Tuning an antibody against NapD

The target is the periplasmic nitrate reductase chaperone NapD from Caulobacterales.

Target sequence: MSYLPSPPAFNSDHEGVTVHQLLLAAHDAPSALEAVRQGLADSGAELCALSMKPVGQIVEGSLRVRHLSDQAARLLARDLAAWPGVTSASVEHQWVRP

Starting antibody Fv, numbered sequentially along each chain: VH: QVQLQESGPGLVKPSETLSLTCTVSGFIIENDFWHWVRQAPGKGLEWLGVIFSEDGPIYNTPFTSRLTISVDTSKNQFSLKLSSVTAADTAVYYCAREDLKAFDHWGQGTLVTVSS VL: EIVLTQSPDFQSVTPKEKVTITCRASQSVLQFLHWYQQKPDQSPKLLIKHATESVSGIPSRFSGSGSGTDFTLTINSLEAEDAATYYCQQSRSNEVTFGQGTKLEIK

All structures and binding outcomes here are computed predictions, not measurements.

What does heavy P57->S / light R92->N do to the starting design, our first baseline? Heavy P57 in CDR-H2 grazes target Q71, and light R92 in CDR-L3 forms a salt bridge with target D42.

Prediction: The design ranks about the same, and the baseline stays. Neither new residue holds a contact. The pose shifts, heavy D55 loses its salt bridge with target R74, and heavy F52 settles against target Q71 and L75 with a backbone hydrogen bond to R74. These new contacts may offset the losses.

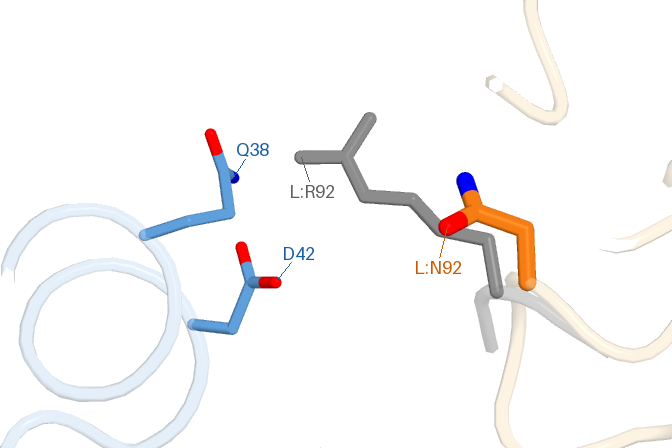
Light R92->N near target Q38 and D42, with the old side chain gray, the new one orange and target residues blue. Throughout, dashed lines are the polar contacts of just the one model drawn; the text follows the consensus of the predictions, so the two can differ.

Can lysine and arginine trade places, as in heavy K101->R / light R92->K? Heavy K101 in CDR-H3 lies against target R78 and A82 and pairs with D79, while light R92 pairs with target D42.

Prediction: Predicted affinity is far lower, and no reliable pose emerges. Both charges are preserved, so shape probably matters. Since light position 92 tolerated asparagine, suspicion leans toward the bulkier arginine at heavy 101.

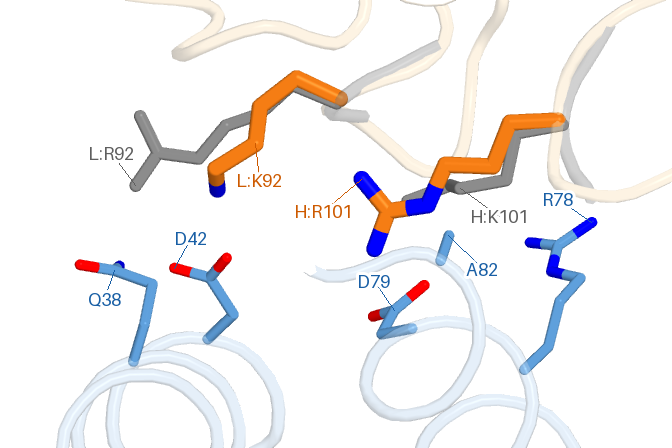
Heavy K101->R / light R92->K overlaid on the earlier pose, with target Q38, D42, R78, D79 and A82.

What follows from light L30->S / E95->L? L30 in CDR-L1 rests against target Q38 and W83, whereas E95 in CDR-L3 has no lasting target contact.

Prediction: The pair is predicted to stabilize the complex, and this design becomes the baseline. Light S30 still meets target W83, light L95 makes no steady contact, and light R92 gains a hydrogen bond to target Q38. The smaller serine may make room for that bond, though removing a negative charge could also contribute.

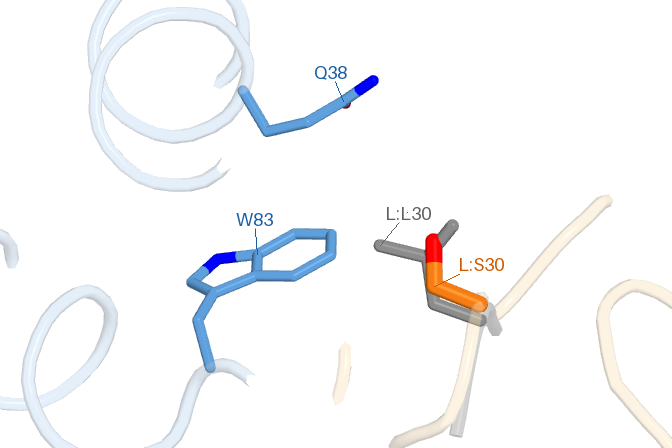
Light L30->S beside target Q38 and W83.

How does heavy E98->D / light Q31->L fare? Heavy E98 in CDR-H3 lies along target R78 and forms a salt bridge with it, and light Q31 in CDR-L1 touches target P84.

Prediction: This is expected to be a much weaker binder, with no dependable pose. Aspartate shortens the acid's reach and leucine removes a polar amide, and either could be costly.

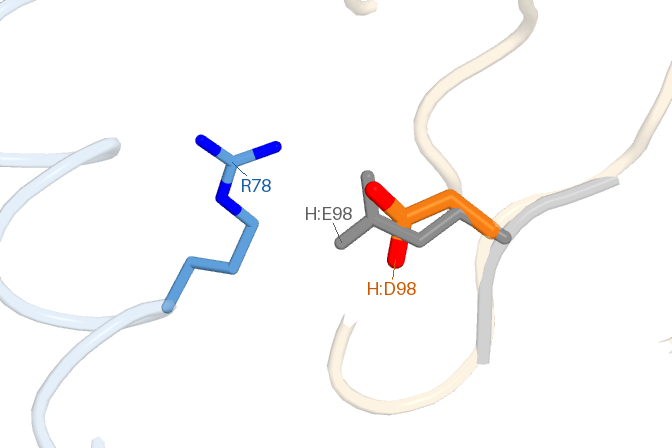
Heavy E98->D overlaid on the earlier pose, with target R78.

What about two CDR-L1 mutations, light S30->K / F32->L? S30 contacts target W83, and F32 sits against both A82 and W83.

Prediction: The design ranks far worse and cannot be placed with confidence. Leucine may cover this nonpolar patch less well than a flat ring, or the long, charged lysine may fit poorly beside it.

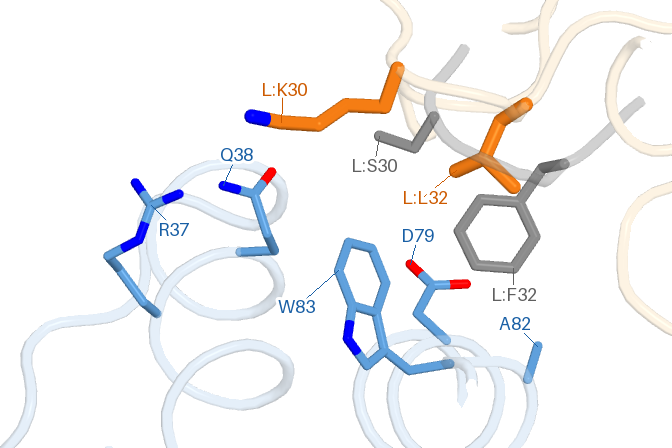
Light S30->K / F32->L with target R37, Q38, D79, A82 and W83.

What happens with heavy F52->D / light F32->M / light H50->I? Heavy F52 in CDR-H2 leans on target R74, light F32 covers target A82 and W83, and light H50 in CDR-L2 just brushes A82.

Prediction: The mutations are predicted to destabilize the complex greatly, leaving the pose uncertain. An aspartate could in principle pair with target R74, but any such attraction seems unable to make up for the loss of three rings.

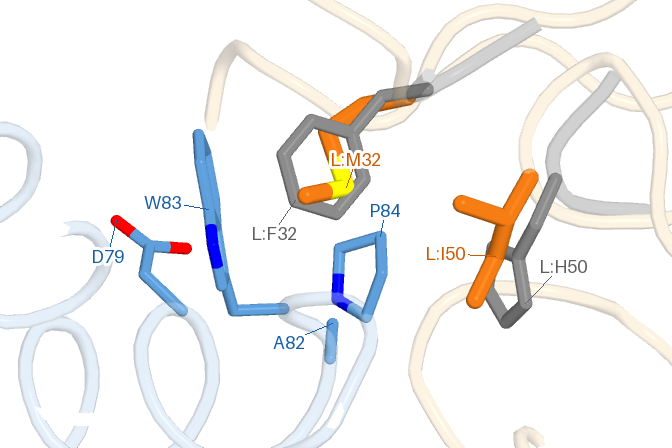
Light F32->M / H50->I with target D79, A82, W83 and P84.

How do two leucines, light F32->L / R92->L, compare with the baseline? F32 contacts target A82 and W83, and R92 bonds with target Q38 and D42.

Prediction: Predicted affinity falls sharply, and no clear pose is found. Leucine cannot replace the arginine's polar bonds, but losing that arginine was tolerated earlier, so the missing ring is the likelier cause.

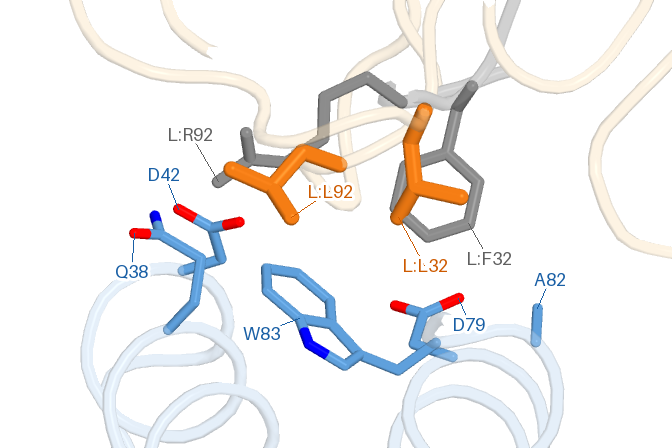
Light F32->L / R92->L with target Q38, D42, D79, A82 and W83.

Where does heavy E98->D / light S30->T / light S91->Q land? Heavy E98 pairs with target R78, light S30 touches target W83, and light S91 in CDR-L3 has no stable target contact.

Prediction: It ranks far worse, without a trustworthy pose. The shorter acid may contribute, and the two enlarged light side chains may crowd their loops, but the effects cannot be separated.

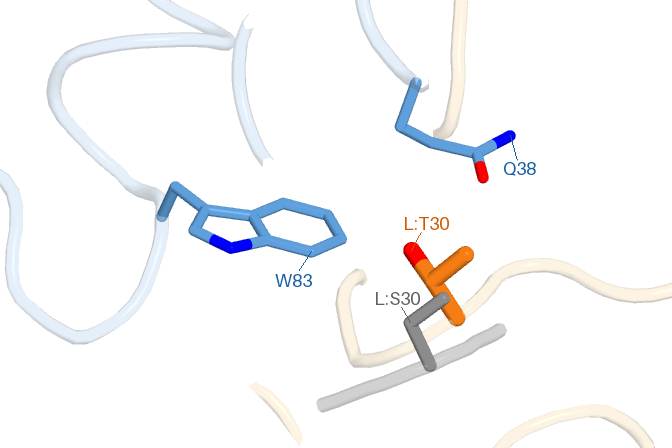
Light S30->T beside target Q38 and W83.

What is the effect of heavy F33->D / light F32->Y? Heavy F33 in CDR-H1 lies across target L75 and R78, and light F32 across target A82 and W83.

Prediction: A far weaker binder is expected, and its placement is unresolved. Aspartate is a poor partner for the nonpolar L75, which may be explanation enough. Tyrosine keeps the ring, though its hydroxyl needs room and a polar partner.

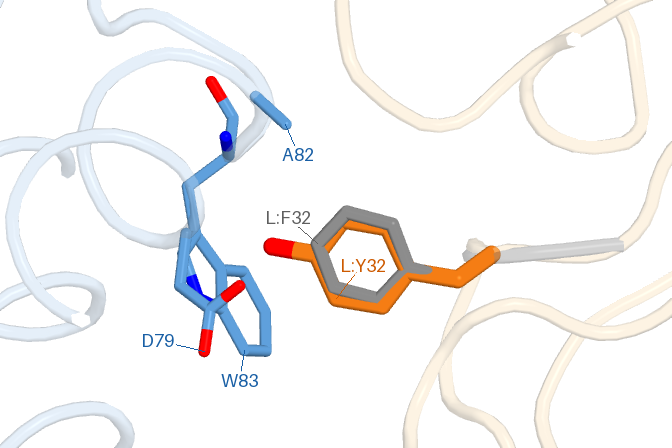
Light F32->Y overlaid on the earlier pose, with target D79, A82 and W83.

How does the complex respond to heavy F52->D / light S30->I / light N94->Y? Heavy F52 contacts target R74, light S30 contacts target W83, and light N94 in CDR-L3 hydrogen bonds to target R78.

Prediction: Predicted affinity is much lower, with no convincing pose. Light position 30 originally held a leucine, so bulk there seems a less likely cause than losing the ring beside R74 or the small amide beside R78.

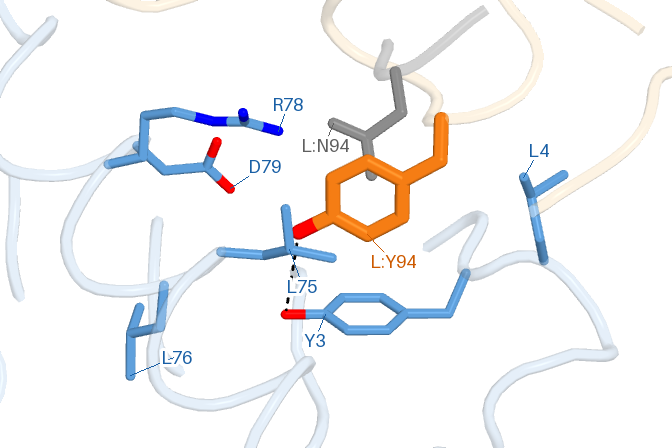
Light N94->Y with target Y3, L4, L75, L76, R78 and D79.

What if the mutations are heavy E98->D / light V96->T? Heavy E98 both lies against and pairs with target R78, while light V96 in CDR-L3 makes no regular target contact.

Prediction: The design ranks worse. Heavy D98 keeps the salt bridge but loses the packing, while heavy F33 gains contact with target R74 and heavy I58 with target Q71. The shorter acid or the more polar threonine may be responsible. Because aspartate can support a pose here, the larger losses in its earlier designs probably involved the accompanying mutations.

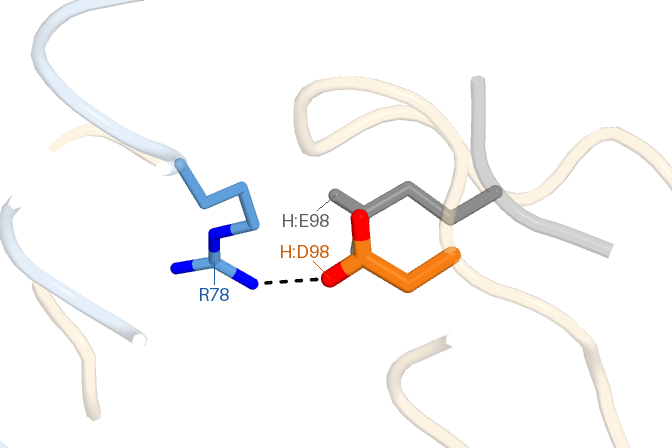
Heavy E98->D beside target R78.

What comes of heavy E30->S / N31->E / F103->L? The first two sit in CDR-H1 and the third in CDR-H3, and none steadily touches the target.

Prediction: This is expected to be a stronger binder, and it is carried forward as the baseline. The new residues make no steady contacts either, and heavy E98 loses its packing against target R78 while keeping the salt bridge. The contacts do not explain the gain, which might come from loop shape or charge placement.

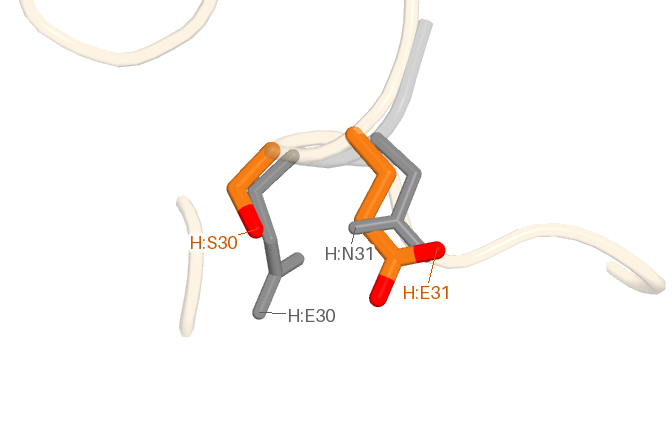
Heavy E30->S / N31->E, with no target residue close enough to draw.

What do two tryptophans, heavy V50->W / L100->W, bring? V50 in CDR-H2 only skims target R78, and L100 in CDR-H3 rests on target A81 and A82.

Prediction: They are predicted to destabilize the complex severely, and no firm pose results. Alanines let a loop approach a helix closely, so a large indole may not fit there. Tryptophan at heavy 50 could equally crowd the residues around target R78.

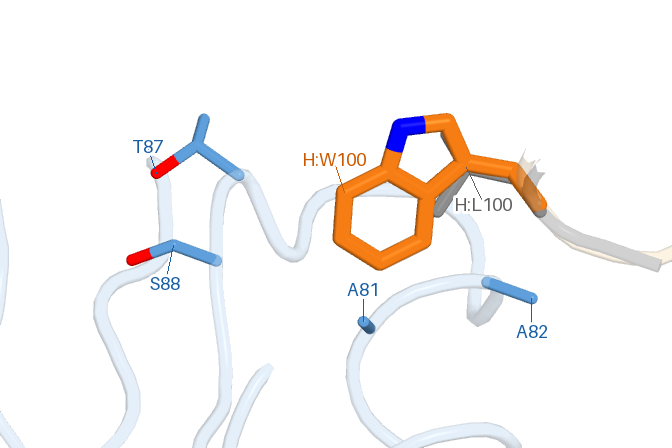
Heavy L100->W overlaid on the earlier pose, with target A81, A82, T87 and S88.

How does light S93->T / V96->F turn out? Both positions are in CDR-L3, and neither residue keeps a target contact.

Prediction: Predicted affinity is higher, making this the new baseline. Light T93 has no steady contact, and light F96 just reaches target R78. The ring may fill space near that arginine, or threonine may steady the loop, but so faint a contact settles neither idea.

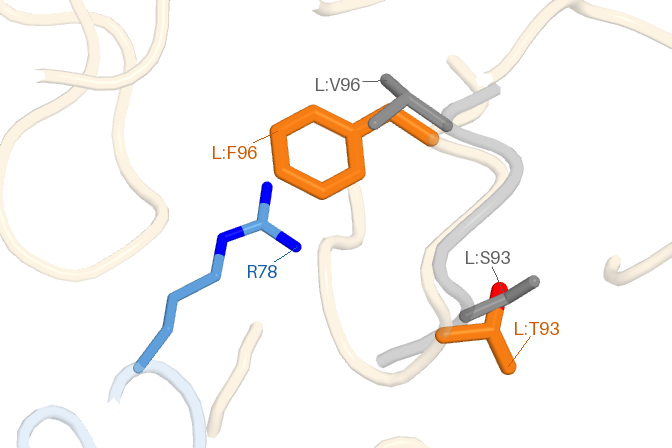
Light S93->T / V96->F with target R78.

What results from heavy F33->Q / E98->Y? F33 lies over target L75 and R78, and E98 supplies a salt bridge to R78.

Prediction: The design ranks much worse and has no reliable pose. A plausible reason is that target R78 loses both its neighboring phenylalanine and its countercharge, while L75 loses a nonpolar partner.

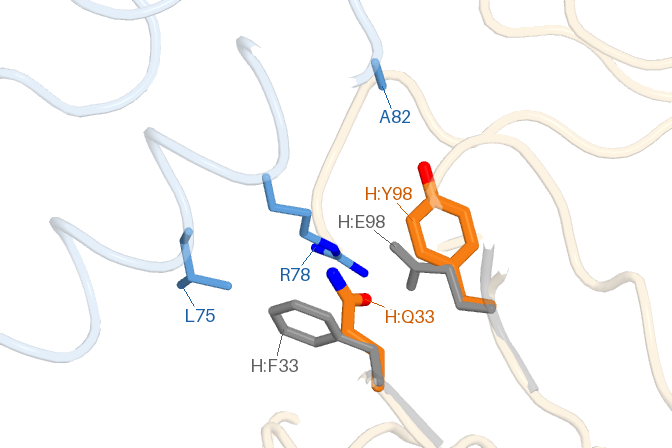
Heavy F33->Q / E98->Y overlaid on the earlier pose, with target L75, R78 and A82.

How does the aromatic pair light F32->Y / R92->W perform? F32 meets target A82 and W83, and R92 makes polar bonds to target Q38 and D42.

Prediction: It is expected to give a far weaker binder, of uncertain placement. Tryptophan gives up the charge and adds bulk, and the nonpolar patch may not accept tyrosine's hydroxyl. Neither effect is isolated.

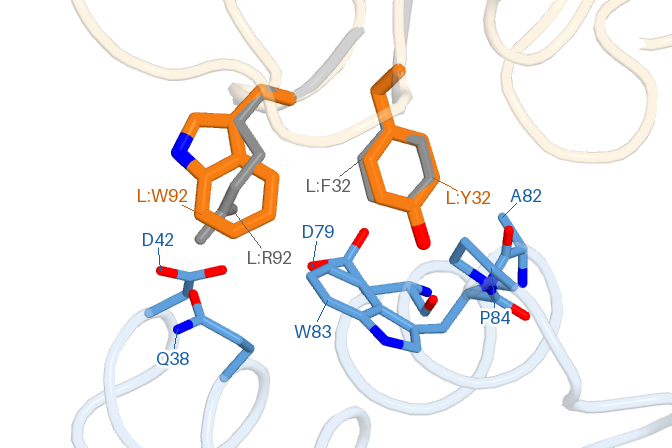
Light F32->Y / R92->W overlaid on the earlier pose, with target Q38, D42, A82 and W83.

What does heavy G56->L / heavy L100->W / light F96->Y change? Heavy G56 in CDR-H2 makes a backbone hydrogen bond to target Q71, heavy L100 contacts target A81 and A82, and light F96 grazes target R78.

Prediction: Predicted affinity drops steeply, and the pose is unresolved. Tryptophan at heavy 100 is again a suspect, although replacing a flexible glycine could also distort the loop that reaches Q71.

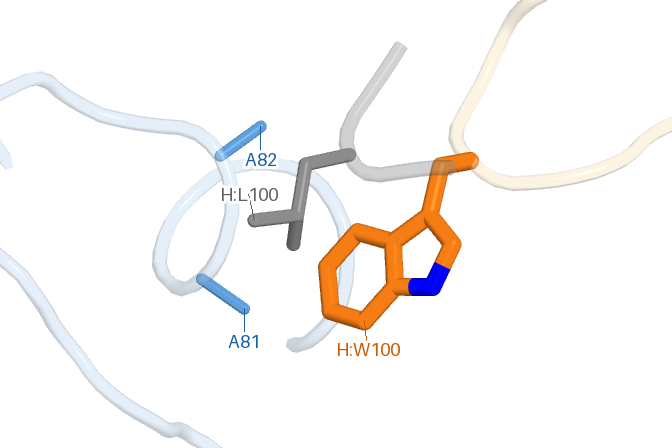
Heavy L100->W beside target A81 and A82.

What happens with heavy F33->L / heavy D55->N / light F32->I? Heavy F33 covers target L75 and R78, heavy D55 in CDR-H2 touches target Q71 and pairs with R74, and light F32 covers target A82 and W83.

Prediction: The combination is predicted to destabilize the complex strongly, with no dependable pose. Leucine and isoleucine are nonpolar but lack flat faces, and asparagine resembles aspartate but lacks its charge. Any of these differences could matter.

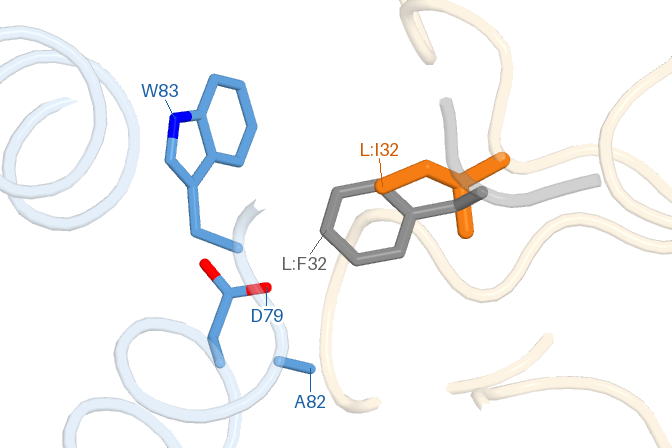
Light F32->I with target D79, A82 and W83.

The best design overall combines heavy E30->S / N31->E / F103->L with light L30->S / S93->T / E95->L / V96->F, and its predicted affinity is far higher than that of the start.

Final sequence: VH: QVQLQESGPGLVKPSETLSLTCTVSGFIISEDFWHWVRQAPGKGLEWLGVIFSEDGPIYNTPFTSRLTISVDTSKNQFSLKLSSVTAADTAVYYCAREDLKALDHWGQGTLVTVSS VL: EIVLTQSPDFQSVTPKEKVTITCRASQSVSQFLHWYQQKPDQSPKLLIKHATESVSGIPSRFSGSGSGTDFTLTINSLEAEDAATYYCQQSRTNLFTFGQGTKLEIK

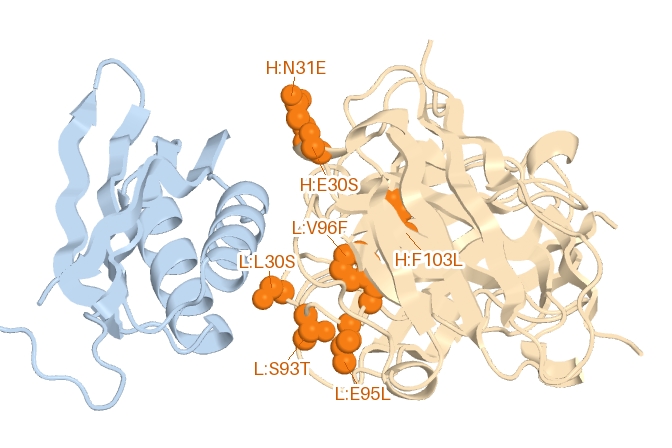
The whole final complex, with the target pale blue, the binder pale orange and side chains that differ from the start as orange spheres.

The predictions favor a binder that follows the target helix from Q71 to A82 with a mix of rings and matched charges. The rings are phenylalanines: heavy F33 over target L75 and R78, heavy F52 against target R74, and light F32 over target A82 and W83. The charges are heavy D55, E98 and K101, facing target R74, R78 and D79 respectively. Heavy G56 and light N94 add hydrogen bonds to target Q71 and R78, and the medium-sized nonpolar heavy I58 and L100 cover target L75 and the two alanines.

At the edge, light S30 and Q31 meet target W83 and P84, and light R92 reaches target Q38 and D42, although its salt bridge appears dispensable in one design. The predictions disfavor designs that replace the three phenylalanines, alter heavy E98 or K101, or put tryptophan at heavy 100, with the caution that each was changed only alongside other mutations. They favor keeping that core intact and adjusting the loop positions around it, most of which have little or no direct contact with the target.